Interviewer: The target is a CENP-V/GFA domain-containing protein from Alphaproteobacteria.

Its sequence: MKGHCHCGAVRWQSDGKVAWSCYCHCADCRRNCAAPVTAFFGLPHESVTWSGDAPRIYRSTDRVERLFCGTCGTQMAYRNADDRVNIHLYTATLEDPSALPPRFHVFHTARLPWLDLQDDLPRFDRTAG

The starting binder: NSEEQKREAYLMQFTIFLGEHGEGMTEEEAREMFFKIAGITPESPLYEELVKEVKKLYEKYKQ

This is the structural model for those sequences.
Amino acid sequence: MKGHCHCGAVRWQSDGKVAWSCYCHCADCRRNCAAPVTAFFGLPHESVTWSGDAPRIYRSTDRVERLFCGTCGTQMAYRNADDRVNIHLYTATLEDPSALPPRFHVFHTARLPWLDLQDDLPRFDRTAG
Amino acid sequence: NSEEQKREAYLMQFTIFLGEHGEGMTEEEAREMFFKIAGITPESPLYEELVKEVKKLYEKYKQ
């Protein structure tokens, strides 16, 4: 699978197995992406290869890195020190985002009250713990 | 189906649980604590698959 930023300067590819795909309603992802909701999926850290320009890194906390295109600003990925297995890639960066639909919602209680997605997918208040 | 989607979500949750709480735990301790928090019991759909996949995730975490 492959993806890129809006301008094409930052690109990624992976032959890894998708671990999960979901909607995220949390306030941090909303702020970071300037969007009412986001979608992302997990791939093994070691399976993702970056090409073209290197993504820029915003360290939003000691535990969180947010990768973006330095040319066009597209938010590409999220790395959390608490997830030693998977990097999170934003579904909208996929070459074909329609091929990887979200399969559940996380942080659903943080959703904007005017956003009403009409699906039967499982909804979780947060990740476990 | 919704049971497969729930299983997928539990596996995401477990990887994050390990990062937050897993230091110093055995696989059995981590699995038992997480299953208790998540409400996963032997009667849960796909229980045996969850046990197998959680073990694989724990092994990756410890590497």

Designer: Every structure and outcome here is computed, with no experimental check.

Interviewer: What happens with A9F and M12L, in the binder's first helix?

Designer: The design ranks worse. Originally A9 rests against the target's F104 and F124, while M12 nestles among target W20, C22, F40 and F104. The variant cannot be placed reliably, and either substitution could be responsible.

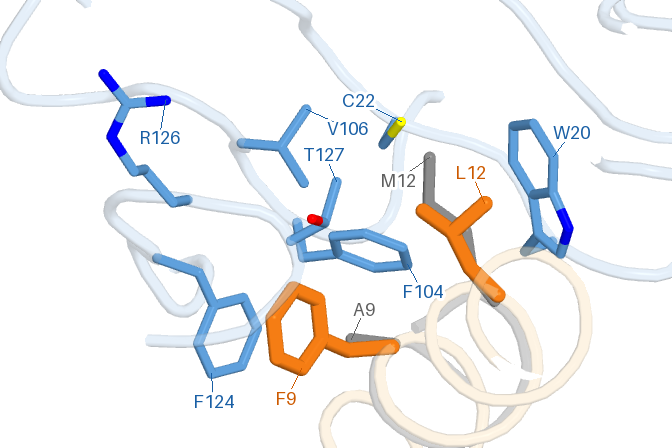
A9F and M12L near target W20, F104 and F124, with old side chains gray, new ones orange and target residues blue. These views use one predicted model apiece and draw its polar contacts as dashes; some don't hold up in repeat predictions, and the text doesn't count them.

Interviewer: And Q13F in the first helix, with Y61D in the third?

Designer: That comes out ahead in the prediction and becomes the incumbent. Q13 meets target T127 and A128, whereas F13 reaches V106, F124 and T127, plausibly burying more nonpolar surface. Y61 leans on target R84, but D61 only grazes R84 and V85. The binder also loses G19's backbone hydrogen bond to target D82 and E23's salt bridge to R84. Neither substitution can take sole credit.

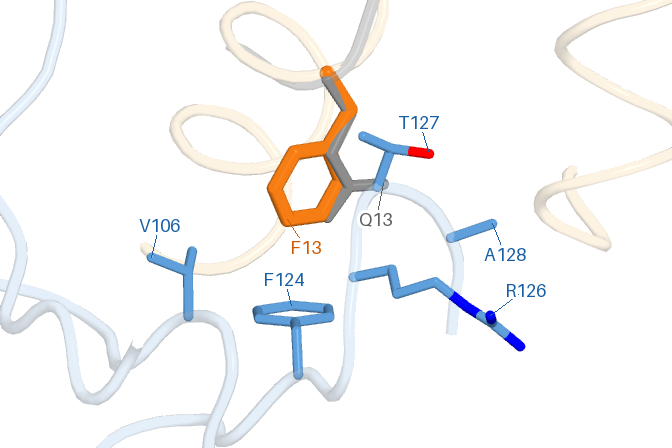
Q13F beside target V106, F124 and T127.

Interviewer: From there, what about F13S with I37W, in the second helix?

Designer: It is predicted to bind worse. Serine gives up the ring's contacts and touches only target A128. W37 lies against target A128 and G129, where isoleucine merely brushes A128, but that apparently cannot compensate.

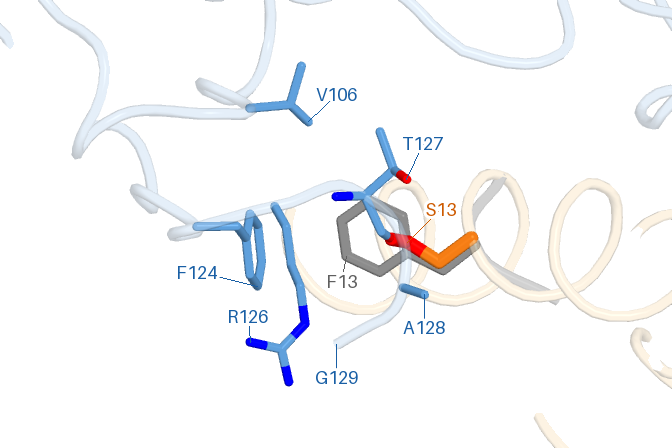
F13S near target V106, F124 and A128.

Interviewer: How do S2L and K56E fare?

Designer: They rank better, and both are carried forward. At the start of the first helix, serine's faint touch on target P122 becomes proper packing with leucine, a reasonable match for proline's nonpolar ring. Position 56, in the third helix, has no lasting target contact either way, though it could contribute indirectly.

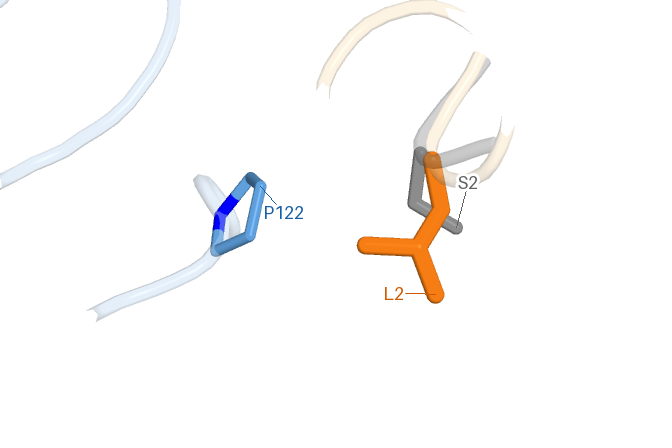
S2L beside target P122.

Interviewer: What does F13M do alone?

Designer: It falls far behind in the prediction. Methionine keeps target V106 and F124 but trades T127 and A128 for F107 and D125. The binder shifts, and its Q5 and K6 leave target P122. Perhaps the rigid ring fixes a placement that a flexible chain cannot.

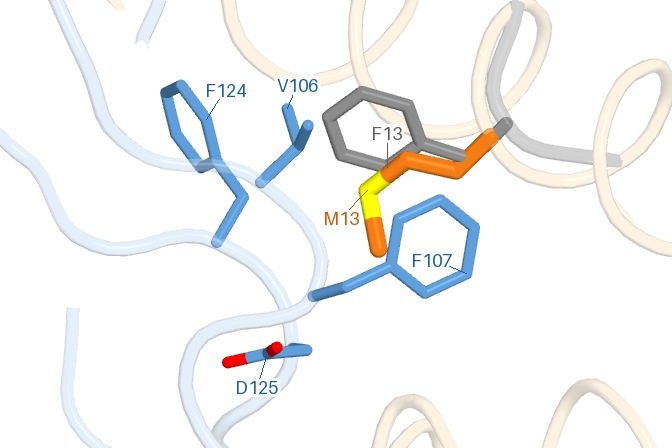
F13M near target V106, F107 and F124, with the old binder overlaid on the new pose.

Interviewer: And M12F with K60F?

Designer: That design ranks far worse, with no dependable binding arrangement. A ring may fit poorly where methionine bends among target W20, F40 and F104. However, K60, on the third helix against target V85, changes too, so the cause is uncertain.

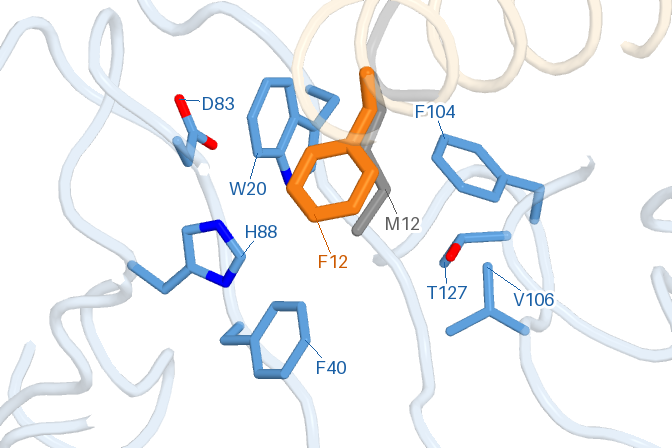
M12F overlaid on the earlier pose, near target W20, F40 and F104.

Interviewer: What about I16M?

Designer: Predicted binding is far worse. I16 sits in the first helix against target T127, and with methionine no convincing complex emerges. The compact, branched shape may matter, though that contact hardly explains so large a drop.

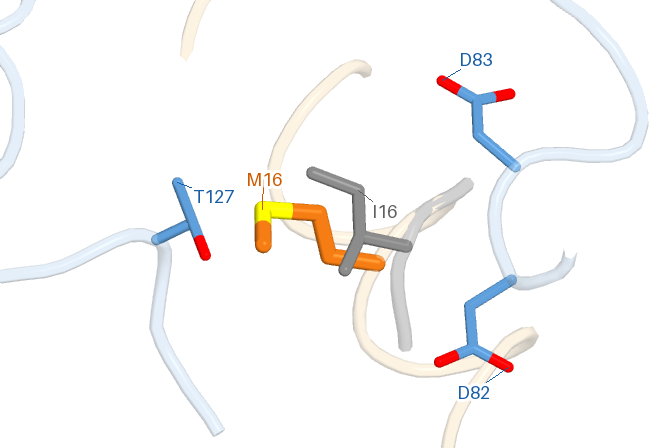
I16M overlaid on the earlier pose, near target D82, D83 and T127.

Interviewer: And A9I?

Designer: It ranks far worse, leaving the binder's placement uncertain. Alanine's methyl group tucks against target F104 and F124, and I infer there is little room for more. The earlier design containing A9F fits that reading.

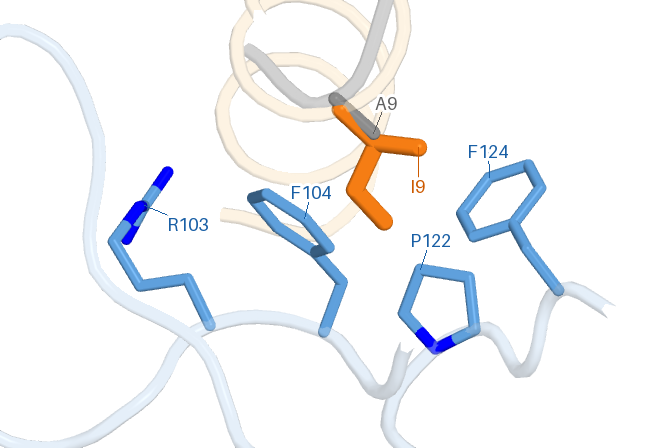
A9I overlaid on the earlier pose, near target F104 and F124.

Interviewer: How does D61L compare?

Designer: It comes out far behind in the prediction. Aspartate lies against target R84; leucine touches D83 and V85 and makes a backbone hydrogen bond to R84. Meanwhile the binder's E8 loses target W20 and its hydrogen bond to S21. A negative charge near the arginine may help seat the whole binder.

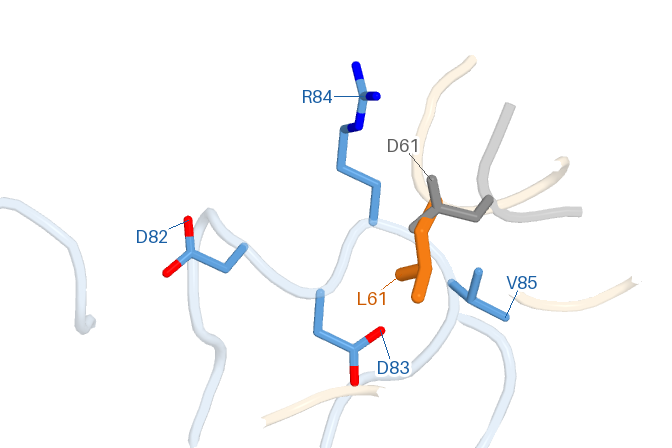
D61L beside target D83, R84 and V85.

Interviewer: What about E8Y with F13T?

Designer: The pair ranks far worse and yields no trustworthy pose. In the incumbent's first helix, E8 contacts target W20 and F104, hydrogen-bonds to the S21 backbone and forms a salt bridge with R103. Tyrosine removes that charge while threonine removes the ring at 13, and either loss could matter.

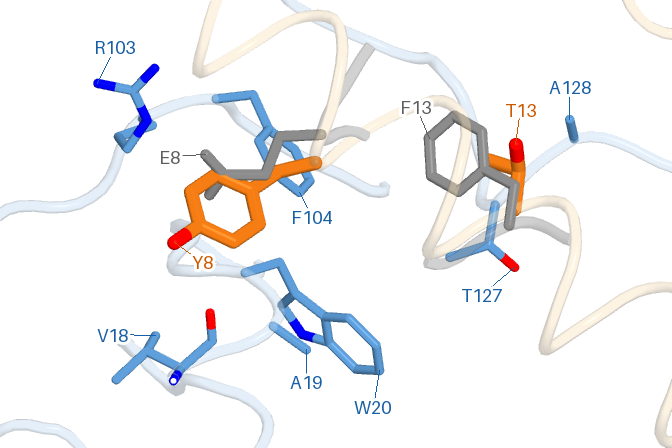
E8Y and F13T overlaid on the earlier pose, near target W20, R103 and T127.

Interviewer: And Q5I together with F13M?

Designer: That is predicted to bind far worse. Q5, in the first helix, touches target R103 and P122; isoleucine keeps P122 but swaps R103 for F104 and F124. M13 again reaches target F107 as the binder shifts, and E8 loses its bond to target S21. Evidently Q5I does not rescue F13M.

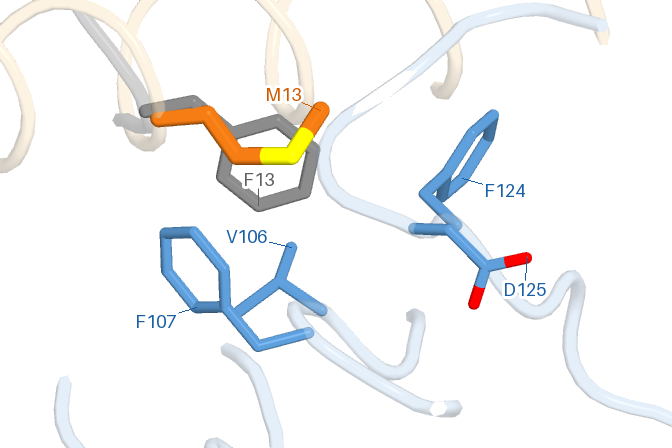
F13M near target V106, F107 and F124, with the old binder overlaid on the new pose.

Interviewer: What comes of F13H and K60A?

Designer: A far worse ranking, without a reliable placement. Histidine is more polar than phenylalanine and may suit target V106 and F124 less well, while alanine shortens the side chain that reaches target V85. Their effects cannot be separated.

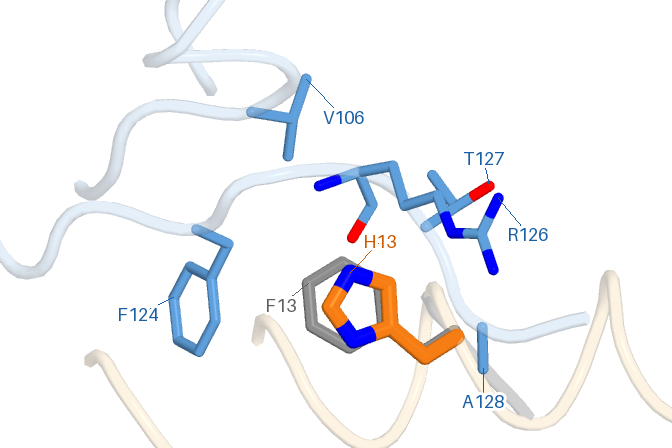
F13H near target V106, F124 and T127.

Interviewer: Suppose D61Y restores the original tyrosine?

Designer: The design ranks far worse. Tyrosine still contacts target R84 and adds a backbone hydrogen bond to it, yet the binder's E8 again loses target W20 and S21. Both larger, uncharged replacements behave alike, suggesting that aspartate's charge or small size matters.

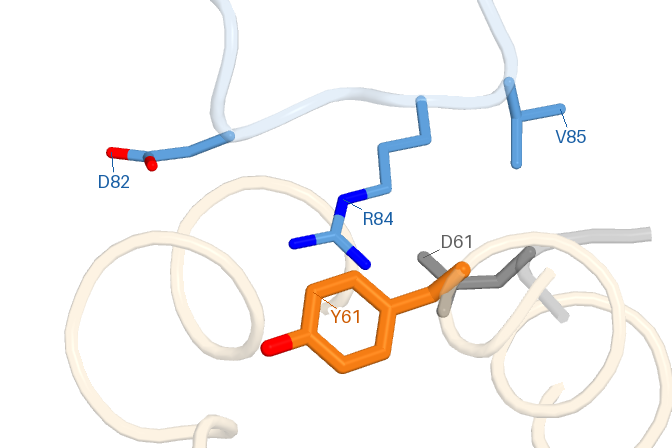
D61Y beside target R84 and V85.

Interviewer: And E8Y with G19N?

Designer: Far behind in the prediction, with no credible pose. Tyrosine cannot reproduce E8's salt bridge to target R103, and asparagine replaces a first-helix glycine whose backbone hydrogen-bonds to target D82 in the incumbent. Both E8Y designs fare badly, but neither isolates it.

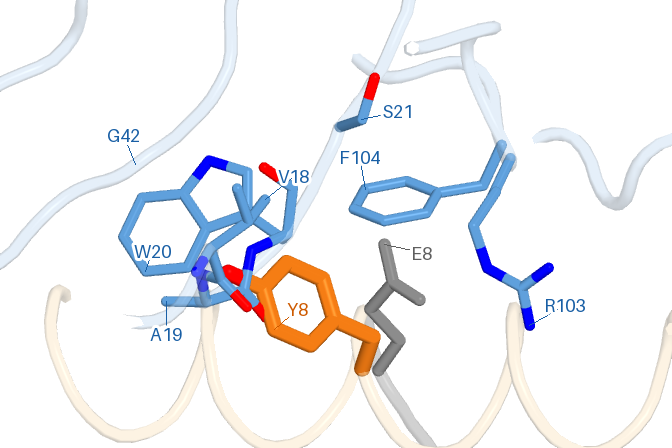
E8Y overlaid on the earlier pose, near target W20, S21 and R103.

Interviewer: What if G19N comes with E4S?

Designer: It ranks far worse. S4, early in the first helix, hydrogen-bonds to target R103, which glutamate scarcely reaches. But N19 touches target D82 without glycine's backbone bond, and binder T15 and E20 lose target V85 and D82 respectively. Glycine may permit a closer approach, although E4S could share the blame.

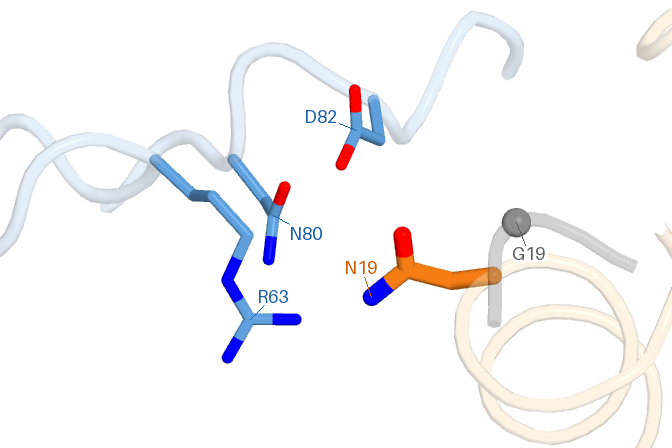
G19N near target R63, N80 and D82.

Interviewer: How about E20R?

Designer: It is predicted to bind better and becomes the incumbent. Glutamate, late in the first helix, puts a negative charge beside the target's negative D82. Arginine keeps the contact and forms a salt bridge, so the gain probably comes from turning repulsion into attraction.

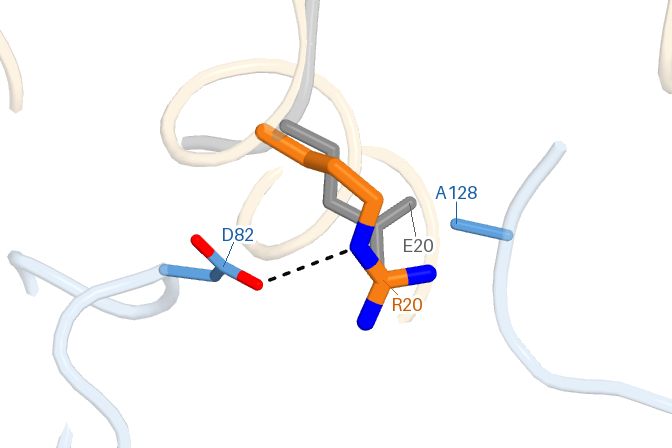
E20R near target D82 and A128.

Interviewer: And K60W?

Designer: That ranks worse. Tryptophan keeps lysine's contact with target V85 and adds R84. Elsewhere, binder I16 gains target D83, but M12 loses target F40. The bulky ring may disturb the first helix's fit.

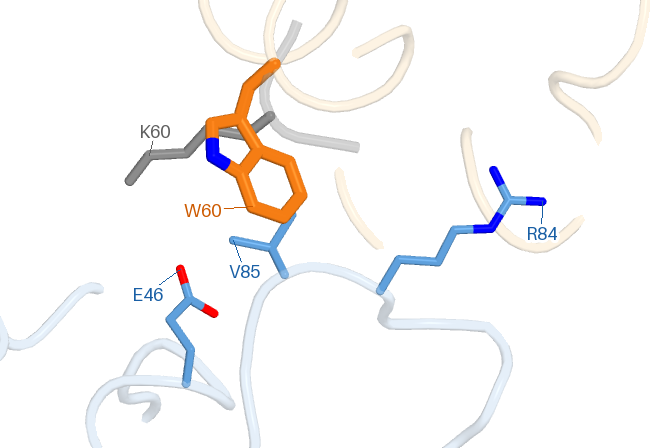
K60W near target E46, R84 and V85.

Interviewer: Which design stands best overall?

Designer: The one carrying S2L, Q13F, E20R, K56E and Y61D. It ranks far better than the start, with a confidently predicted interface.

Its sequence: NLEEQKREAYLMFFTIFLGRHGEGMTEEEAREMFFKIAGITPESPLYEELVKEVKELYEKDKQ

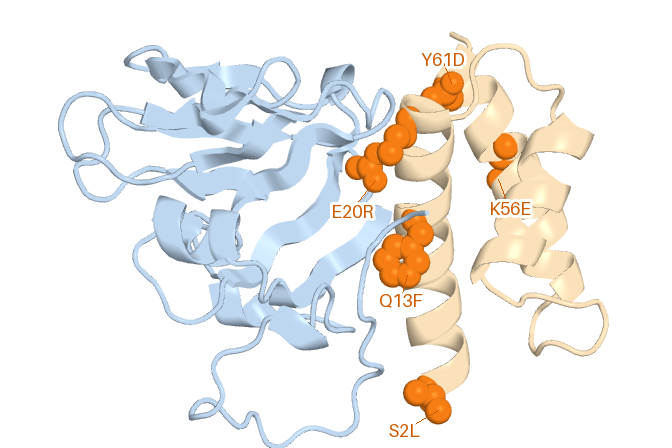
The final complex, with the target pale blue, the binder pale orange and side chains that differ from the start as orange spheres.

Interviewer: So what does this target want from a binder?

Designer: The predictions favor a first helix with closely fitted nonpolar side chains: small A9 against target F104 and F124, flexible M12 among W20, C22, F40 and F104, aromatic F13 on V106 and F124, and branched I16 on T127. Nearer the binder's beginning, L2, Q5 and K6 cover target P122.

Around that core, they favor complementary charges, with binder E8, R20 and D61 forming salt bridges to target R103, D82 and R84 respectively. They also favor keeping G19 by target D82 and K60 on target V85. The evidence for positions 2, 5, 8, 12 and 19 comes only from paired substitutions, and K6 is never varied.

They disfavor bulk at 9 or 60, methionine at 13 or 16, small or polar residues at 13, an acid at 20 and large uncharged residues at 61. Several designs gain new contacts and still rank worse, so preserving the first helix's fit appears to matter more than touching extra surface.